Target, a PilZ domain-containing protein: MAPIQEKRKHVRVKPLENEPVEIHLMGTSLLDVLYASDISLGGVGIVAPNHFDEWDMNETVEILVALPGDLADFLAKGVIKQIGKKSKELGVYGVQFTAIGPKGKQDLQVYVNRMVRQGRVLN

Starting nanobody, numbered sequentially along its chain: QLQLVESGGGLVQAGGSLRLSCTASGSLSYAGWFRQGPGKEREFVAYILWNKDSTYYADSVKGRFTISRDNAKNTLYLQMNSLKSEDTAVYYCAALTPSNPYRGVWGKGTRVTVSS

Predicted complex (target, then binder):
Amino acid sequence: MAPIQEKRKHVRVKPLENEPVEIHLMGTSLLDVLYASDISLGGVGIVAPNHFDEWDMNETVEILVALPGDLADFLAKGVIKQIGKKSKELGVYGVQFTAIGPKGKQDLQVYVNRMVRQGRVLN
Amino acid sequence: QLQLVESGGGLVQAGGSLRLSCTASGSLSYAGWFRQGPGKEREFVAYILWNKDSTYYADSVKGRFTISRDNAKNTLYLQMNSLKSEDTAVYYCAALTPSNPYRGVWGKGTRVTVSS
């Protein structure tokens, strides 16, 4: 039985390496494609080179989230809430969503549920 | 090195139409159109995921602009209908290359002026 509190923390899942979730940057004058380390209904961890662009804490971003397969891609807005190190060359930028279109939110839920069933849950 | 060349800009009356082209010197994976109006920051206009035939538009141009492609010519198009004075800008084509998936390559731009 899943506790009701789990909905408020949003389950985080890790994409499969052979089916990446692409993150396309849209909000400024940049055209860049990055990859998600993890994703939930509430946010996304984005892998990028260390010192990527001018990204800093509390900065707003506009992105296109491209889900794998036949699921819809969707525009989202978010705020950078975490900056972490992944390796010597790569960091992880935690983005909290502030807006997602309703069609994209439905397909994101489908994707997350699929990944949960494949044991791809993170904590 | 990937090169992008925009063409098709010019002067057009409000309510009119114009078609922009962007020819690439090599293969594309993701491509789009951006614009910079007088005294404004460069903004997203339209984007296409080359493999999925999926298209996306800024709210200000939805229903009026259409992005498309011709794979045989490595060419990206922007059909602009019902043009408004607010559409006056330099329009830039941008695309990703396989050799640098983190940064796009940009063209030099083509100027569009919409007169009232």

All structures and binding outcomes below were computed, and none was measured.

## Design 1: Y47→F

Y47→F removed a hydroxyl at the edge of the binder's CDR2. The starting design, the first baseline, had no reliable pose from which to read contacts. The mutation appeared detrimental to predicted binding. The variant's placement was also uncertain, so contacts offered no explanation.

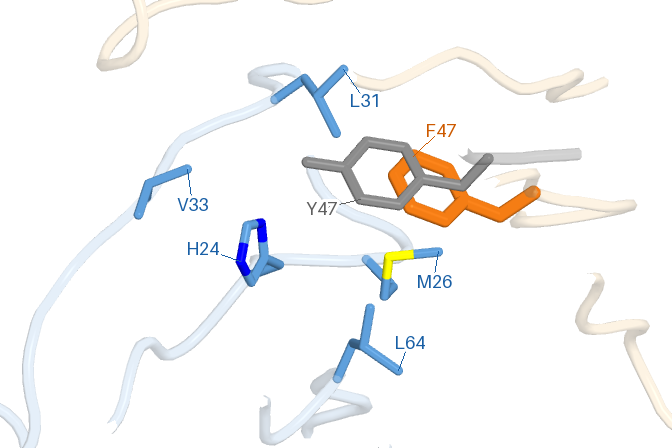
Binder Y47→F near target H24, M26, L31 and L64, with the old side chain gray, the new one orange and target residues blue. Throughout, dashed lines are the polar contacts of just the one model drawn; some don't hold up in repeat predictions, and the text doesn't count them.

## Design 2: R103→Y

R103→Y exchanged a positive CDR3 residue, with no established partner, for an aromatic one. Versus the baseline, it was predicted to bind about equally well. The pose stayed unresolved, and R103 was retained.

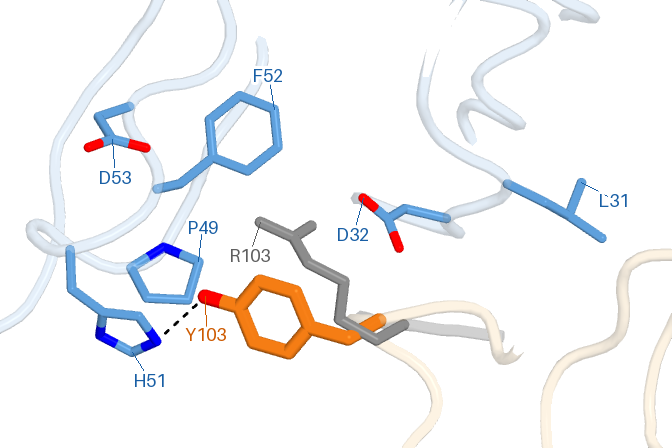
Binder R103→Y with target L31, D32, H51, F52 and D53.

## Design 3: Y56→G

Y56→G deleted a side chain flanking CDR2, whose contacts were still undefined. The computed effect was unfavorable for binding. No dependable pose emerged to show why.

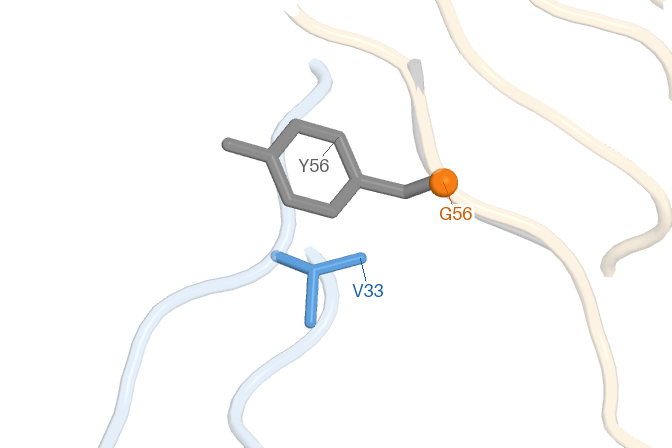
Y56→G near target V33, with the old binder overlaid on the new pose.

## Design 4: Y47→R

Y47→R put a flexible cation in place of the binder's tyrosine, which had no assignable contacts. Predicted affinity decreased relative to the baseline. The complex remained uncertain, leaving the cause open.

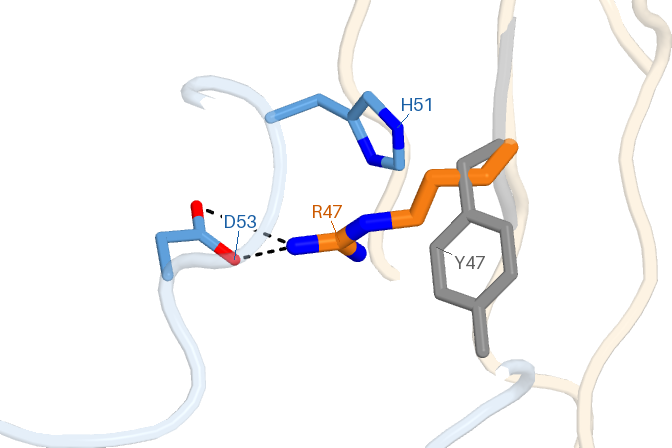
Y47→R near target H51 and D53, with the old binder overlaid on the new pose.

## Design 5: L96→I and Y102→R

L96→I and Y102→R changed two CDR3 residues without known partners. Together they appeared beneficial to predicted binding and became the baseline. A credible pose emerged, with binder I96 against target L31 and D32, and binder R102 in a salt bridge with D32. Charge pairing beside a nonpolar contact may have anchored the loop, though neither mutation could be credited alone.

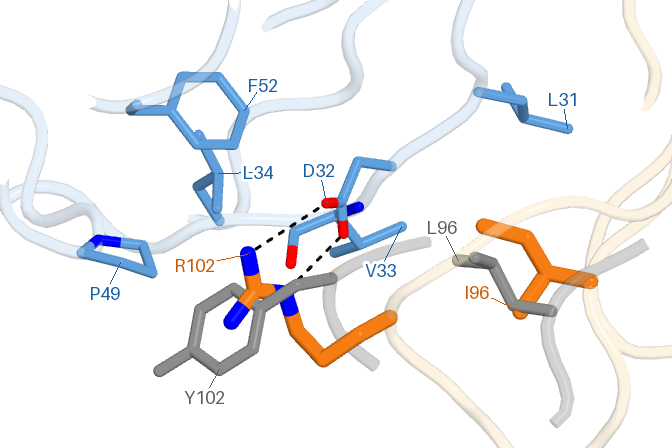
Binder L96→I and Y102→R with target L31, D32, V33 and L34.

## Design 6: Y47→S

Y47→S shrank a binder residue that hydrogen-bonded to target H24 and rested against H24, M26, L31 and L64. Versus the baseline, it was predicted to bind far worse. The pose became unreliable. Serine probably could not span this largely nonpolar patch, and the earlier losses with phenylalanine and arginine suggested that both ring and hydroxyl mattered.

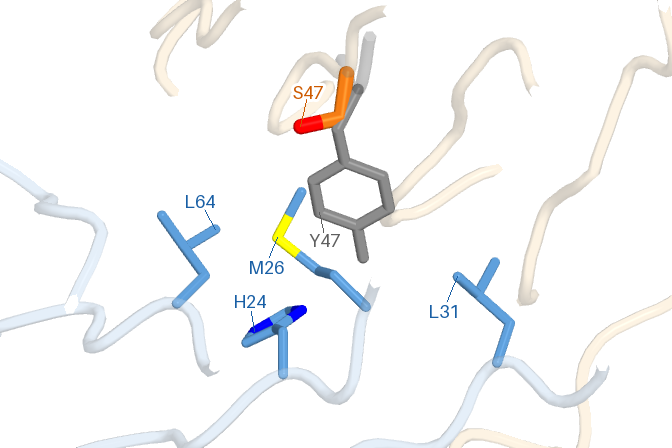
Binder Y47→S with target H24, M26, L31 and L64.

## Design 7: I96→T

I96→T placed a smaller, polar residue where the binder touched target L31 and D32. The modelled effect was roughly neutral for binding, and I96 stayed. T96 only grazed L31; binder R102 gained contact with target Y35, while binder Y56 lost its hydrogen bond to target D73. Close packing at position 96 seemed dispensable.

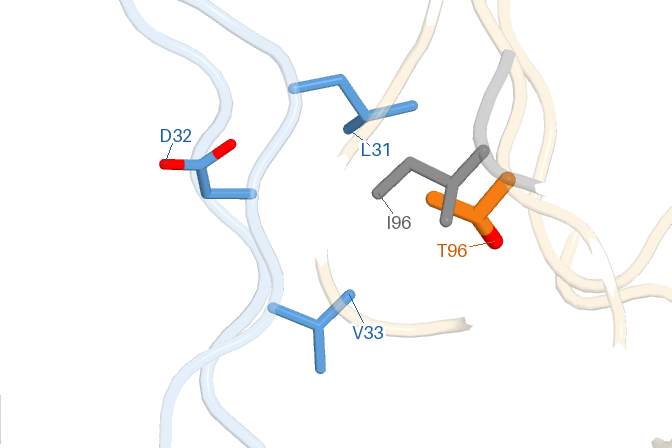
Binder I96→T with target L31, D32 and V33.

## Design 8: Y47→L and G104→V

Y47→L removed the binder's ring from target H24, M26, L31 and L64, while G104→V enlarged a glycine whose backbone hydrogen-bonded to that of target L31. Predicted affinity fell sharply from the baseline. The binder could no longer be placed reliably. Leucine's inability to hydrogen-bond to H24, crowding by valine, or both could have been responsible.

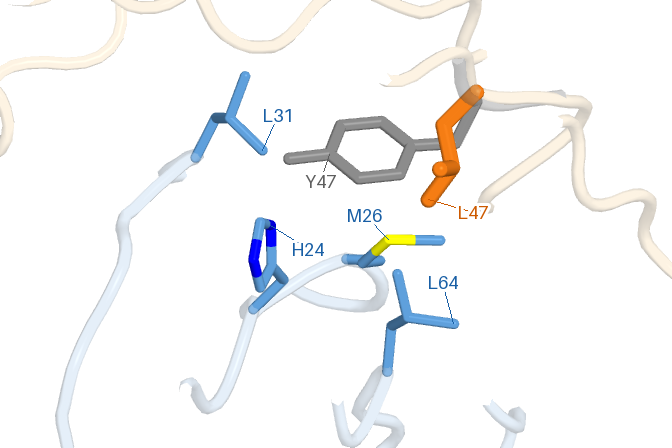
Binder Y47→L near target H24, M26, L31 and L64, with the variant overlaid on the earlier pose.

## Design 9: Y30→Q and R102→Y

Y30→Q replaced a CDR1 ring that touched target H24 and V33 and hydrogen-bonded to E22. R102→Y reverted the binder's salt-bridge partner for target D32. The pair appeared detrimental to predicted binding. No trustworthy pose remained, and the likely costs of losing the ring and the charge could not be separated.

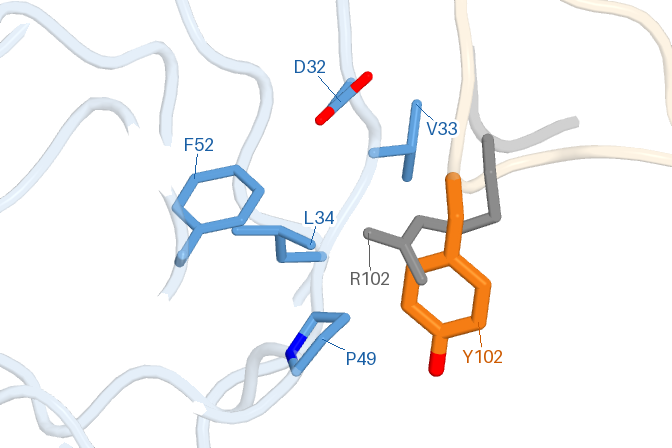
Binder R102→Y with target D32, V33, L34, P49 and F52.

## Design 10: G104→M

G104→M added a long side chain where the binder's backbone paired with that of target L31. Versus the baseline, modelled binding was far worse. The pose became uncertain, suggesting that this close approach needed glycine's small size or backbone freedom.

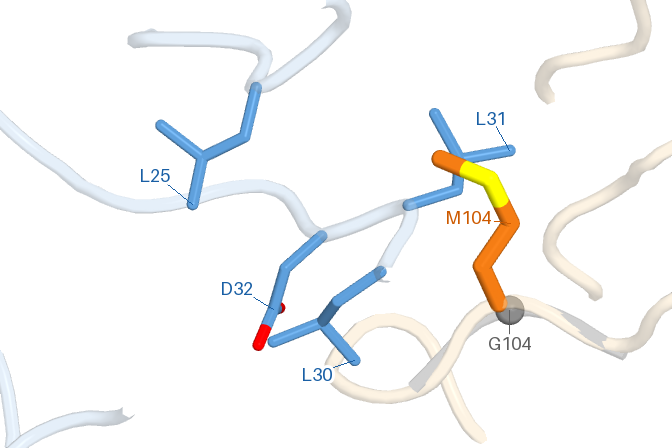
Binder G104→M near target L25, L30, L31 and D32, with the variant overlaid on the earlier pose.

## Design 11: Y56→N and A94→F

Y56→N removed a binder ring that lay against target L64, D73 and L75 and hydrogen-bonded to D73. A94→F enlarged a residue at the base of CDR3 that brushed target L31. The computed effect was strongly unfavorable for binding. Without a settled pose, lost nonpolar contact and added crowding both remained plausible causes.

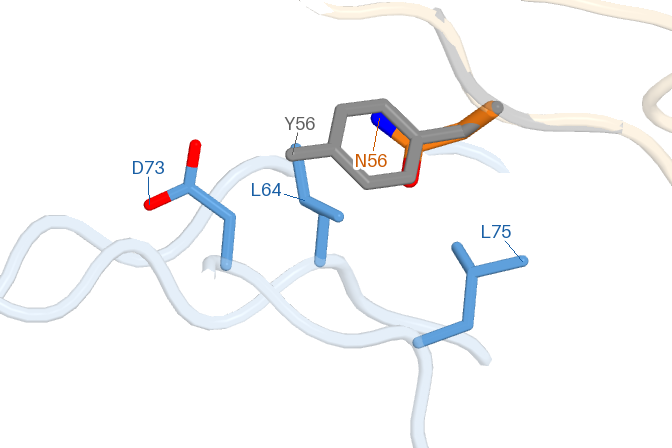
Binder Y56→N near target L64, D73 and L75, with the variant overlaid on the earlier pose.

## Design 12: S29→T

S29→T added a methyl to a CDR1 residue with no persistent target contact. Predicted affinity increased relative to the baseline, and the mutation was carried forward. T29 had no steady partner either. Binder R103 gained contact with target D32 as binder I96 lost it, and binder Y56 lost its hydrogen bond to target D73. These shifts did not clearly explain the gain; threonine's branching may have influenced loop shape.

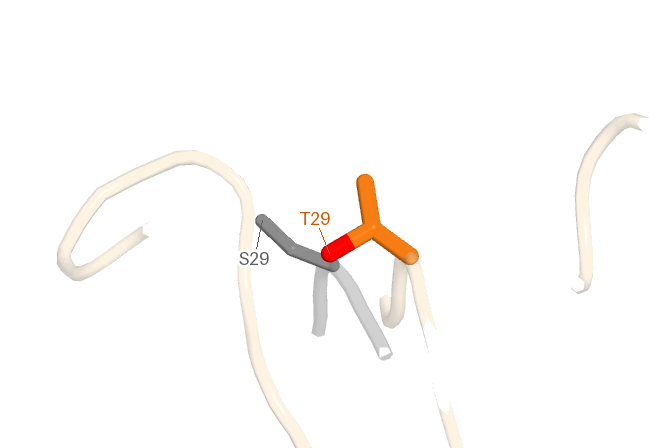
Binder S29→T, with no target residue close enough to draw.

## Design 13: A94→M

A94→M lengthened the binder's small side chain resting on target L31. It appeared highly detrimental to predicted binding. M94 found no lasting contact, binder Y47 and I96 lost L31, and binder Y30 lost target V33, although binder K52 gained a hydrogen bond to the target's L71 backbone. Extra bulk probably displaced the neighboring packing, consistent with the design containing F94.

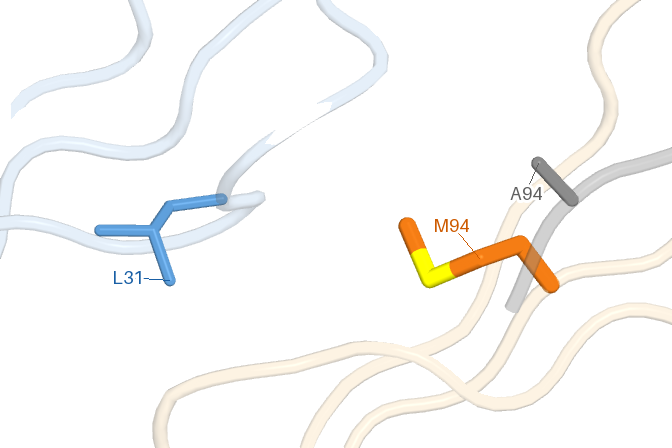
Binder A94→M with target L31.

## Design 14: L49→R

L49→R introduced a positive charge where a CDR2 leucine touched target L64 and D73. Versus the baseline, it was predicted to bind far better and became the new baseline. R49 formed a salt bridge with D73, which binder K52 stopped touching. Binder Y30 left target E22 and V33 to lie against L64 and D73, hydrogen-bonding to the latter. The acidic loop residue was probably better served by these charged and polar partners than by leucine.

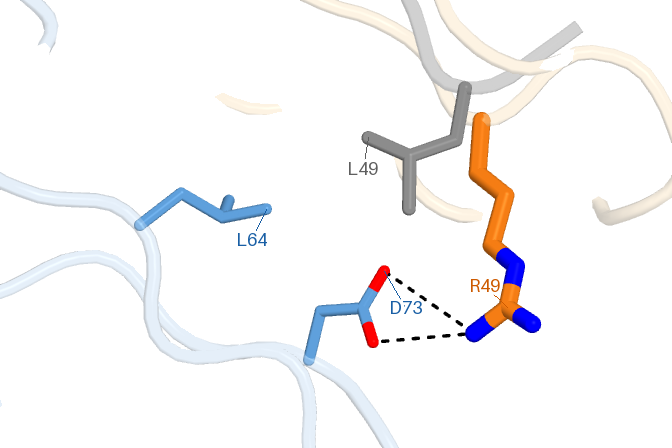
Binder L49→R with target L64 and D73.

## Design 15: Y30→K

Y30→K substituted a cation for the binder ring that contacted target H24, L64 and D73 and hydrogen-bonded to D73. The modelled effect was strongly unfavorable for binding. The pose lost definition. Despite the nearby acidic residues, a flexible lysine apparently could not replace the ring's flat packing surface.

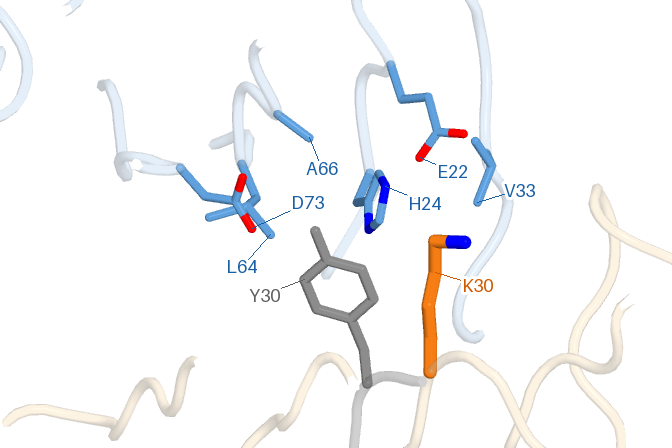
Binder Y30→K with target E22, H24, L64 and D73.

## Design 16: Y30→H

Y30→H put a smaller ring where the binder's tyrosine spanned target H24, L64 and D73. Predicted affinity dropped far below the baseline. H30 kept only H24. Binder R49 gained contact with H24 and a salt bridge to target E22, and binder K52 paired with D73. However, binder F44 lost target E62, binder Y56 lost its hydrogen bond to the D73 backbone, and binder D59 lost its salt bridge to target K77. Tyrosine's reach seemed to keep the wider interface aligned.

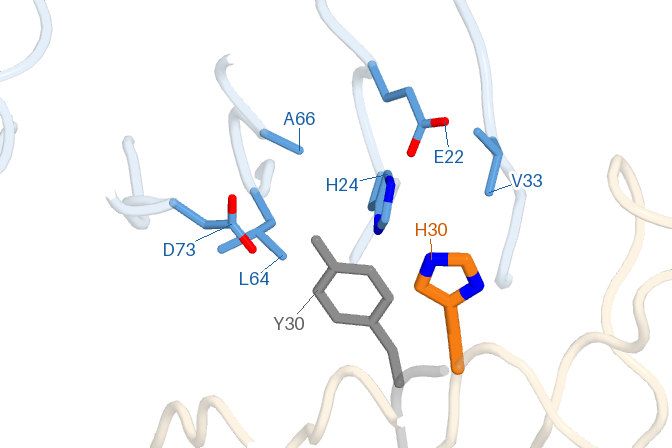
Binder Y30→H with target E22, H24, L64 and D73.

## Design 17: R49→F

R49→F replaced the binder's salt-bridge partner for target D73 with a nonpolar ring. It appeared severely detrimental to predicted binding. F49 touched target L64 and D73, as leucine had, and binder Y30 left both for target E22. Binder K52 bridged to D73, apparently without compensating. The location of the positive charge therefore seemed to matter.

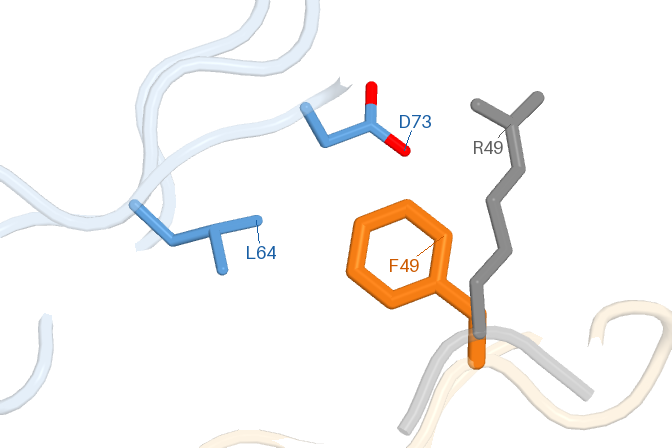
Binder R49→F with target L64 and D73.

## Final design

Design 14 was best overall, carrying S29→T, L49→R, L96→I and Y102→R. It had a confidently modelled interface and was predicted to bind far better than the start.

Final sequence: QLQLVESGGGLVQAGGSLRLSCTASGSLTYAGWFRQGPGKEREFVAYIRWNKDSTYYADSVKGRFTISRDNAKNTLYLQMNSLKSEDTAVYYCAAITPSNPRRGVWGKGTRVTVSS

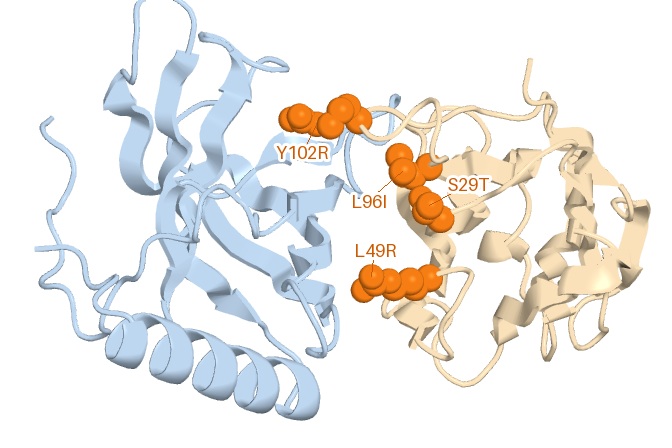
The final complex, with the target pale blue, the binder pale orange and side chains differing from the start as orange spheres.

## What the predictions favored

The predictions favored aromatic binder residues over the target's strand residues H24, L64 and L75 and loop residues M26 and L31. Tyrosines at binder positions 30, 47 and 56 combined packing with hydrogen bonds. Binder F34, F44 and W106 added packing but were never varied.

Positive charge suited the target's acidic loop residues, most clearly binder R49 opposite target D73. In the final model, binder R103 paired with target D32, and binder D59 with target K77. Binder R102 now lay against target Y35 and hydrogen-bonded to the V33 backbone, while binder G104 paired backbones with target L30 and L31.

On the binder, threonine was preferred to serine at 29 and tolerated at 96. The predictions favored keeping the interface tyrosines and R49, avoiding nonpolar residues at 49, and leaving A94 and G104 small beside target L31.